# Mutational analysis of a minibinder against xanthine dehydrogenase family protein subunit M

The target was xanthine dehydrogenase family protein subunit M from Alphaproteobacteria.

Target sequence: MQIASQRSGPNAPYFRPRTLAEALDLLADTKGRVLAGGTDFYPQLGDRPVTFPVIDITGIADLRGVTVSETHIRVGACVTWSEIVASDLPEACRALQLAAREVGARQIQNAGTVAGNLCNASPAADGVPPLLALNAEVEMTAPEGISRIPLSDFIVGYRKTCLPPGALVTAVVIPRDIAGPSSFLKLGARTSLVISIAMVAAIVETDAQNTITQARIAVGACSAVAQRLFAAEAALRGQSFAPGFSRAVLADHLAELTPIDDLRATSTYRQEAALILVRRTLEACLAERHDA

Starting minibinder sequence: MSDEDEDLSDEELMMIAEAIVDMVMEGYVLPEISEFVNAMSDEEWEEFQKIFEEVEDSEADKAMYEFIKKNKNNPKYKELRNKLKELLLQ

Co-folded model of the target and the binder:
């Protein structure tokens, strides 16, 4: 028992608490780095043990599992990408499942978690755009209690979140009142582990007359923090949900994106690519509906 | 070595650094990263770990970029660079 809890050598405090209360106590005492997945990291960076505190929360049962209720879907912090792909979820969550298939290689999908992706808060984090489109909330737990905030308020900058010191992300909570076919596309290196030029999630809801009542569009990798395209969404409301409808989205609707200039693409190319990708992702939502 | 070793631009090196940080922070690594770590001196290993222990996450990419730039004489550097170029730059 004692040896199993210390994998990084005699002075490397690796902890695997069994309860959330223990994890919070350890976090307060050690200020260690939280590990929500990826069983190969820290003790297995080659043969070299890390010497700073690591708190592995994967042993906490309350952080596992996807729970579906009438009002929400709760995704525990330690739920892996592979588990999301395998879950029976509403069609509005298909964009999240498609994004999960785009995360790195298969072994990364088996070990990496939604919470790990959100807390890393990379501009290219694949899970962020579909969760923004789903109006997802982040559940945070501290010794004082549990709170939930919109994902749009949780990621505050380049690799920055508003997670308070001493708190843990314990779940992502998806409201069930988001309906309609959905899709996710990205542009980038197909073998890249986490890096993209642009990525888009879209969800389209219609009434009985096939008129768009809601559209939800989120773009990642183009700015420090992924963004909803509220102007594009507004332009789609009232349109017939039929091939070519995506042309209602114009370049001006993407004006608030602040794409970066780097080796992968110029900022001008990213802006142009984002428009094309938004239109393609919207048209893919139509194809997903026909297949259902 | 060869002229091909000098082709890696600062922008390419920054992309490689970003990829390493993402993999490490999300808890997964390529075998080539593990081999690069195994080839480090104890001093280099201490510096590498500090990126994840002491450096603010928003500065981690730049810290990793400087670390790799400083440690190109690591005997596993070229294999790591070439693997990440293949994966990232197509």
């Amino acid at each position: 028992m004692q040896i199993a809890s210390q994998r990084s050598g005699p002075n490397a405090p690796y902890f695997r608490p069994r309860t959330l209360a223990e994890a919070l106590d350890l976090l307060a005492d050690t200020k260690g780095r939280v590990l929500a997945g990826g069983t190969d990291f820290y003790p297995q960076l080659g043969d070299r043990p890390v010497t700073f505190p690591v708190i592995d929360i994967t042993g906490i049962a309350d952080l596992r599992g996807v729970t579906v209720s009438e009002t929400h879907i709760r995704v525990g912090a330690c739920v892996t990408w592979s588990e999301i792909v395998a879950s029976d979820l509403p069609e509005a969550c298909r964009a999240l499942q498609l994004a999960a298939r785009e995360v790195g290689a298969r072994q990364i999908q088996n070990a990496g978690t939604v919470a790990g992706n959100l807390c890393n808060a990379s501009p290219a984090a694949d899970g962020v755009p579909p969760l923004l489109a789903l109006n997802a909330e982040v559940e945070m737990t501290a010794p004082e209690g549990i709170s939930r905030i919109p994902l749009s308020d949780f990621i505050v900058g380049y690799r920055k979140t508003c997670l308070p010191p001493g708190a843990l992300v314990t779940a992502v909570v998806i409201p069930r009142d988001i309906a309609g076919p959905s899709s996710f596309l990205k542009l980038g290196a197909r073998t890249s582990l986490v890096i993209s030029i642009a990525m888009v999630a879209a969800i389209v809801e219609t009434d009985a007359q096939n008129t768009i009542t809601q559209a939800r569009i989120a773009v990642g990798a183009c700015s420090a923090v992924a963004q909803r395209l509220f102007a594009a969404e507004a332009a789609l409301r009232g349109q017939s949900f039929a091939p070519g409808f995506s042309r209602a989205v114009l370049a001006d609707h993407l004006a608030e994106l602040t794409p970066i200039d780097d080796l992968r693409a110029t900022s001008t190319y990213r802006q142009e690519a984002a428009l094309i990708l938004v239109r393609r992702t919207l048209e893919a939502c139509l194809a997903e509906r026909h297949d259902a | 070595m060869s002229d091909e070793d000098e082709d890696l631009s600062d922008e390419e090196l920054m992309m490689i650094a970003e990829a390493i940080v993402d993999m490490v922070m999300e808890g997964y690594v390529l075998p080539e990263i593990s081999e690069f770590v195994n080839a480090m001196s104890d001093e280099e290993w201490e510096e590498f770990q500090k990126i994840f222990e002491e450096v603010e996450d928003s500065e981690a990419d730049k810290a990793m970029y400087e670390f790799i730039k400083k440690n190109k004489n690591n005997p596993k550097y070229k294999e790591l660079r070439n693997k990440l170029k293949e994966l990232l730059l197509q």

Every structure and effect reported here came from computational prediction, not from measurement.

## Binder contacts with target residues 48–52 and 116–120

The first trial made Gln49→Ile in binder helix 3. The glutamine lay against target Val50 and Phe52 and hydrogen-bonded to the backbone and side chain of target Thr51. Introducing the mutation kept predicted affinity about the same, and the starting design remained the current lead. Isoleucine lost the hydrogen bonds but packed against target Thr51 and Phe52, while binder Glu53 gained a hydrogen bond to Thr51. Farther away, binder Glu11 and Leu87 reached target Ile195 and Ala105, respectively, and binder Met15 left target Arg264. These gains and losses may have balanced.

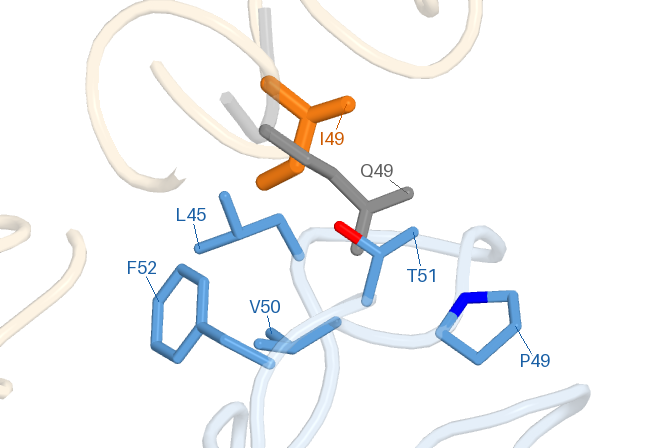
Gln49→Ile beside target Val50, Thr51 and Phe52, with the old side chain in gray, the new one in orange and target residues in blue. In every panel, a dashed line is a polar contact in that particular model; the text counts only contacts that most of the models share.

Trial 2 tested Met40→Tyr at a binder loop residue whose backbone hydrogen-bonded to target Arg48. Predicted binding went down sharply, and methionine was retained. The variant could not be placed on the target with confidence. Tyrosine can make the same backbone bond, so the contact alone did not explain the loss, but a rigid ring may have fitted the loop less well than flexible methionine.

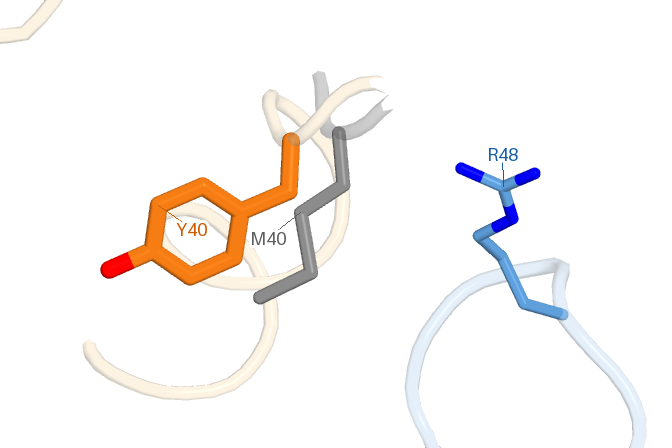
Met40→Tyr near target Arg48, with the variant overlaid on the earlier design's pose.

Trial 3 made Glu26→Ser in binder helix 1. The glutamate rested against target Gly116, Asn117 and Asn120 and hydrogen-bonded to both asparagines. Compared with the current lead, the mutation was predicted to reduce affinity greatly, and it was discarded. No reliable binding arrangement emerged. Serine was probably too short to reach the two amides that the carboxylate had bridged.

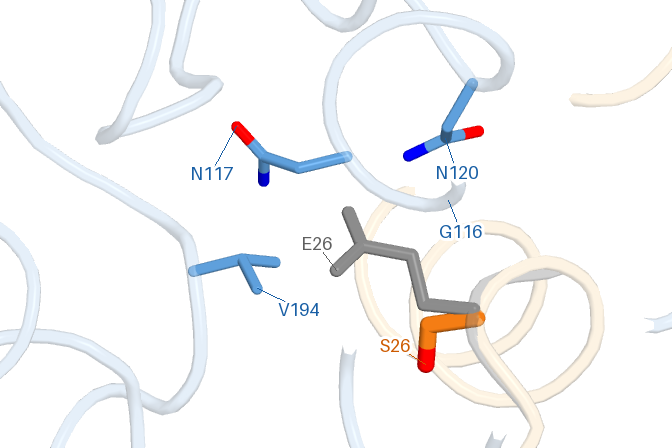
Glu26→Ser overlaid on the earlier design's pose, with target Gly116, Asn117, Asn120 and Val194.

## The binder's loops and terminal residue

Trial 4 introduced Gln90→Thr at the binder's C-terminus, where glutamine contacted target Ala189. Modelled binding held, and the current lead was unchanged. Threonine made no persistent contact with the target, which suggested that the contact with Ala189 had contributed little, as is common at a mobile chain end.

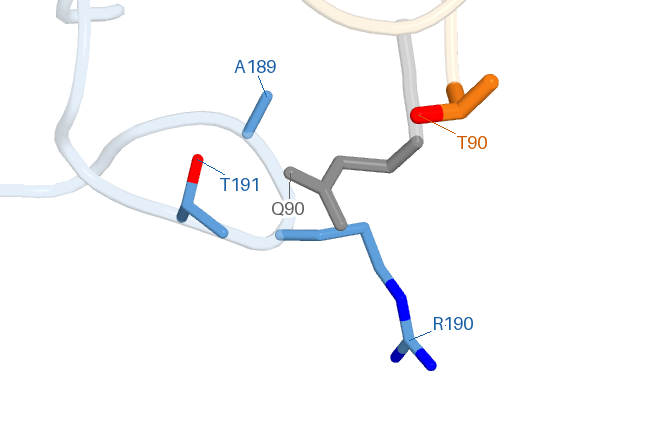
Gln90→Thr with target Ala189, Arg190 and Thr191.

In trial 5, Leu30→Gln replaced a binder loop residue that sat against target Leu193. Engagement with the target was predicted to be roughly preserved, and the mutation was not adopted. Glutamine only grazed target Ile108 and Ser192. The hydrophobic pairing of the two leucines therefore appeared dispensable.

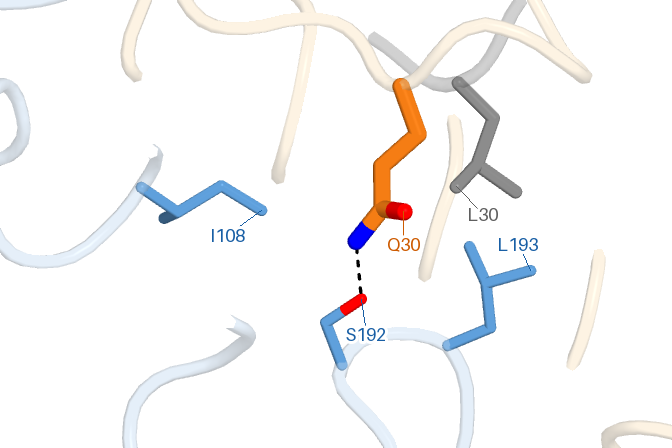
Leu30→Gln with target Ile108, Ser192 and Leu193.

Trial 6 made Ser41→Glu at a binder loop position in marginal contact with target Arg48. Introducing the mutation lowered predicted affinity, so serine stayed. Glutamate also made only marginal contact with Arg48 and formed no salt bridge despite its complementary charge. The contacts did not explain the decline. One possibility was that serine capped the start of helix 3, while glutamate added repulsion to an already acidic stretch of the binder.

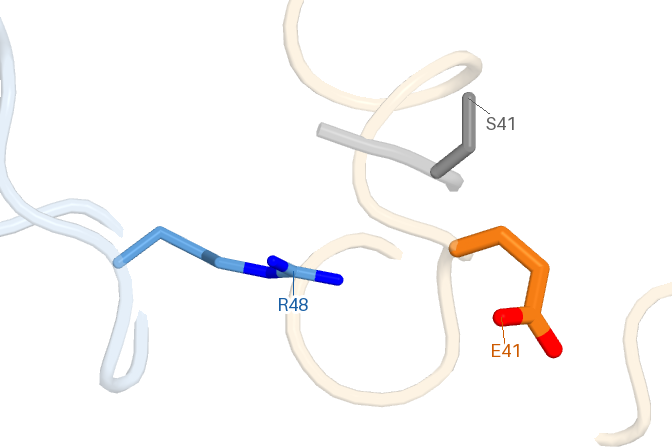
Ser41→Glu beside target Arg48.

Trial 7 tested Tyr28→Lys in a binder loop, where tyrosine leaned on target Ile108. Computed binding stayed about level, and tyrosine was kept. Lysine contacted the same isoleucine, so its methylene chain may have supplied enough nonpolar surface to stand in for the ring.

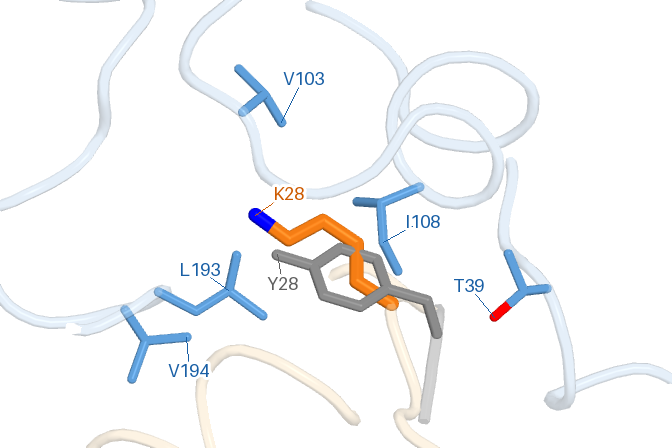
Tyr28→Lys with target Ile108 and the surrounding Thr39, Val103, Leu193 and Val194.

## Binder helices 3 and 4 and the C-terminal tail

Trial 8 placed Ser58→Met in binder helix 4, where serine lightly touched target Tyr158 and Arg159. Relative to the current lead, the mutation was predicted to preserve affinity, and it was not carried forward. Methionine only brushed Tyr158, and the binder shifted on the target. Binder Tyr28 gained contact with target Ala111, binder Val55 met target Arg159, and the backbone of binder Ser41 bonded to target Arg48. Binder Glu53 left target Phe52, however, and binder Asp57 lost its salt bridge to target Arg33. The shift apparently exchanged contacts of similar value.

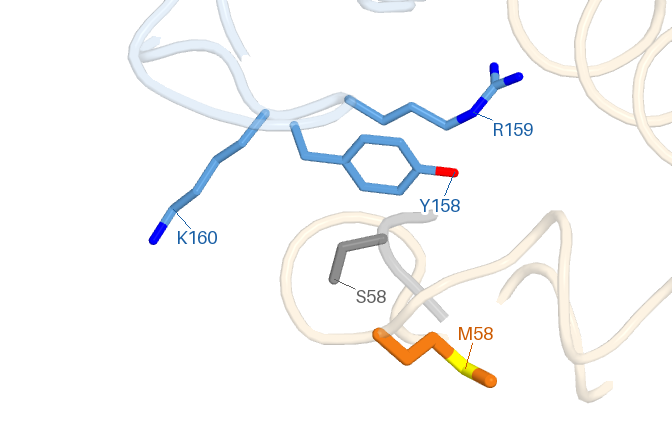
Ser58→Met with target Tyr158, Arg159 and Lys160.

Trial 9 made Glu53→Leu in binder helix 3, where glutamate lay against target Phe52. Predicted binding worsened, and the mutation was dropped. The variant's placement was too uncertain to assign contacts. Leucine would ordinarily suit an aromatic neighbor, so the original contact offered no clear explanation. The position may favor a polar group, such as the one that reached target Thr51 in trial 1.

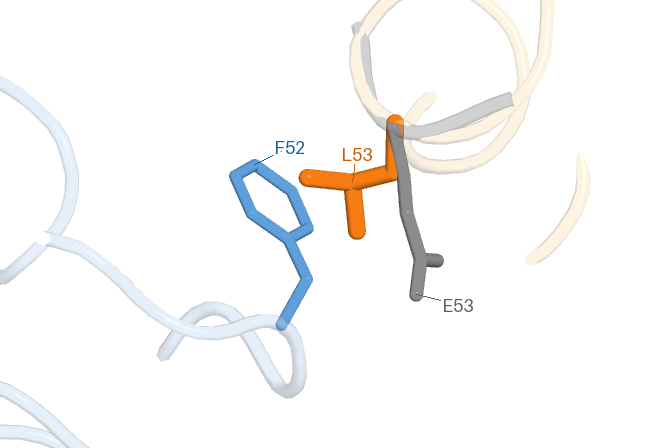
Glu53→Leu near target Phe52, with the variant superimposed on the earlier design's pose.

Trial 10 introduced Leu89→Glu in the binder's tail, where leucine made glancing contact with target Leu263. Engagement with the target was predicted to be enhanced, and this variant became the current lead. Glutamate lightly touched target Arg190, Thr191 and Ser192, and binder Tyr28 gained packing against target Ala111. An acidic side chain plausibly suited this polar, arginine-containing segment, although no salt bridge formed and such light contacts explained the gain only in part.

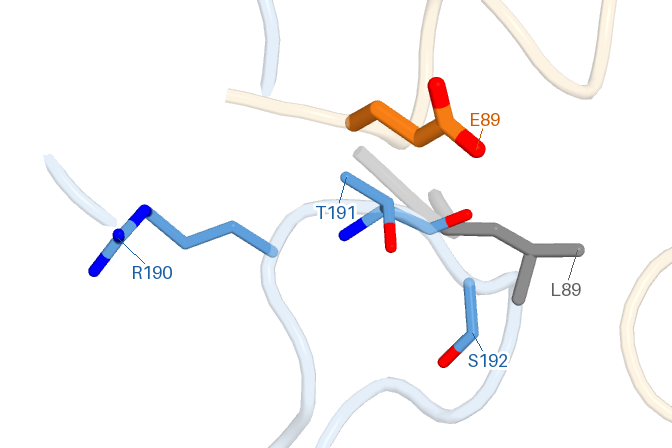
Leu89→Glu with target Arg190, Thr191 and Ser192, the old binder overlaid on the new pose.

Trial 11 repeated Ser58→Met on the lead carrying Glu89, in which the serine just reached target Tyr158. Introducing methionine left predicted affinity about the same, and serine was again retained. Methionine now packed against Tyr158, binder Val55 met target Arg159, and binder Gln49 bonded to the backbone of target Pro49. Binder Val37 moved from target Arg48 to Phe41, while binder Asn38 lost its contacts with target Gly46 and Asp47. In both backgrounds, gains seemed to be offset by losses elsewhere.

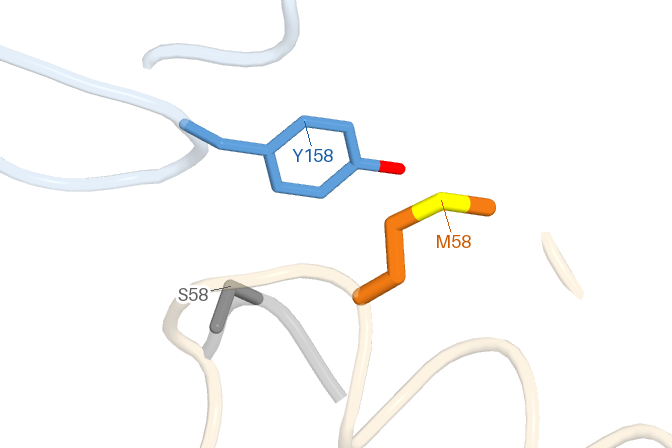
Ser58→Met beside target Tyr158, with the old binder overlaid on the new pose.

## Binder helices 1 and 2

Trial 12 made Asn38→Lys in binder helix 2. The asparagine contacted target Gly46 and hydrogen-bonded to the backbone of target Asp47. Computed binding went down steeply, and the mutation was rejected. The variant had no dependable bound pose. Because the same contacts had disappeared in trial 11 without a net penalty, the likelier cause was lysine itself, which would bring a longer, positively charged side chain near target Arg48.

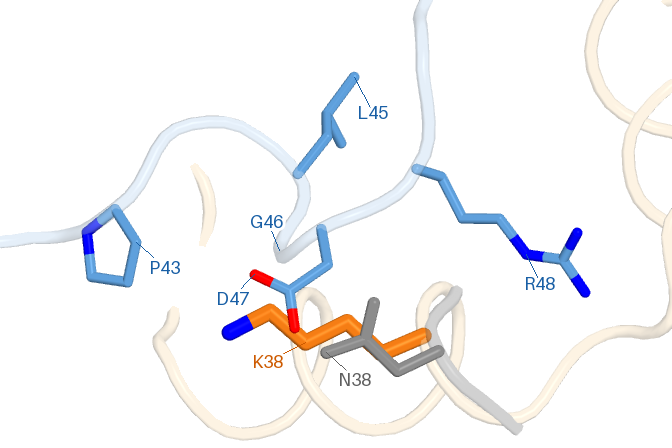
Asn38→Lys superimposed on the earlier design's pose, with target residues including Gly46, Asp47 and Arg48.

Trial 13 tested Met25→Gly in binder helix 1, where methionine packed against target Asn120. Compared with the current lead, the mutation was predicted to cause a large loss of affinity, so methionine stayed. Glycine made only faint contact with target Arg33 and Asn120, and a new backbone hydrogen bond between binder Gly27 and target Thr39 did not compensate. Removing the side chain probably cost packing, and glycine may also have loosened the helix next to binder Glu26.

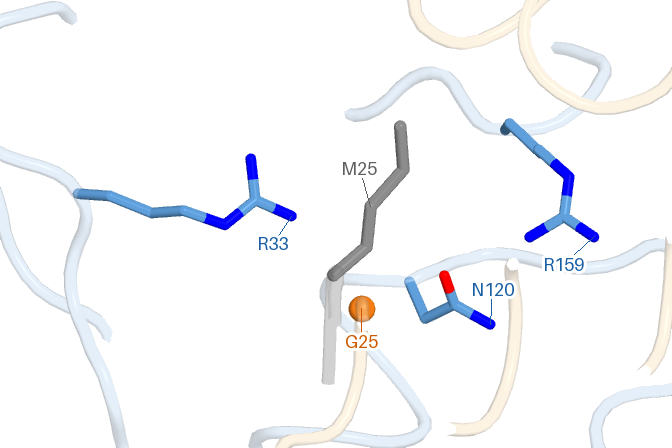
Met25→Gly with target Arg33, Asn120 and Arg159.

Trial 14 made Asp22→Asn in binder helix 1. The aspartate hydrogen-bonded to target Asn120 and formed a salt bridge with target Arg159. Predicted binding improved, and the variant became the current lead. Asparagine hydrogen-bonded to both partners. Binder Gln49 gained a bond to the backbone of target Pro49, and binder Leu87 met target Ile108. Meanwhile, binder Val37 stopped packing against target Arg48, and binder Asn38 lost its contacts with target Gly46 and Asp47. A neutral amide may have satisfied the same partners at a lower cost of shedding water, though the distant rearrangements could also have contributed.

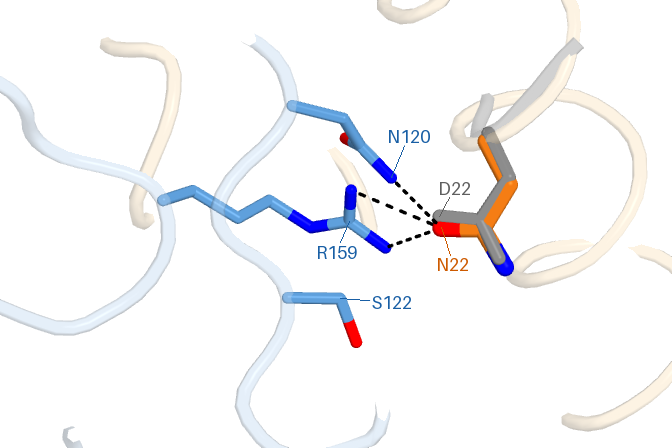
Asp22→Asn with target Asn120, Ser122 and Arg159.

## The interface as a whole

The best design combined Leu89→Glu and Asp22→Asn. It was predicted to bind far better than the starting design, and its interface was modelled with moderate confidence.

Final sequence: MSDEDEDLSDEELMMIAEAIVNMVMEGYVLPEISEFVNAMSDEEWEEFQKIFEEVEDSEADKAMYEFIKKNKNNPKYKELRNKLKELLEQ

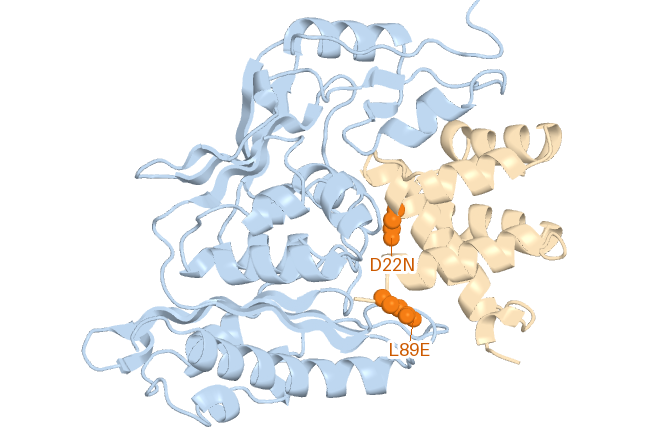
The final complex, with the target in pale blue, the binder in pale orange and the side chains that differ from the start as orange spheres.

The predictions favored a binder anchored by helix 1 around target Asn120. This called for a long hydrogen-bond acceptor at binder position 26, a substantial helix-forming side chain such as methionine at 25, and a neutral amide in preference to a carboxylate at 22. A second patch, along target residues 48–52, favored methionine over tyrosine at binder position 40, serine over glutamate at 41 and glutamate over leucine at 53. Binder Trp45 packed into that patch, and binder Asp42 and Asp61 formed salt bridges with target Arg48 and Arg159, respectively, although none of the three was mutated. In the tail, glutamate was preferred to leucine at binder position 89 and lay against target Val194 in the final model.

Binder positions 28, 30, 49, 58 and 90 each tolerated the one replacement tried, without a predicted gain. The predictions weighed most heavily against shortening the side chains at binder positions 25 and 26, or placing tyrosine at 40 or lysine at 38 near target Arg48.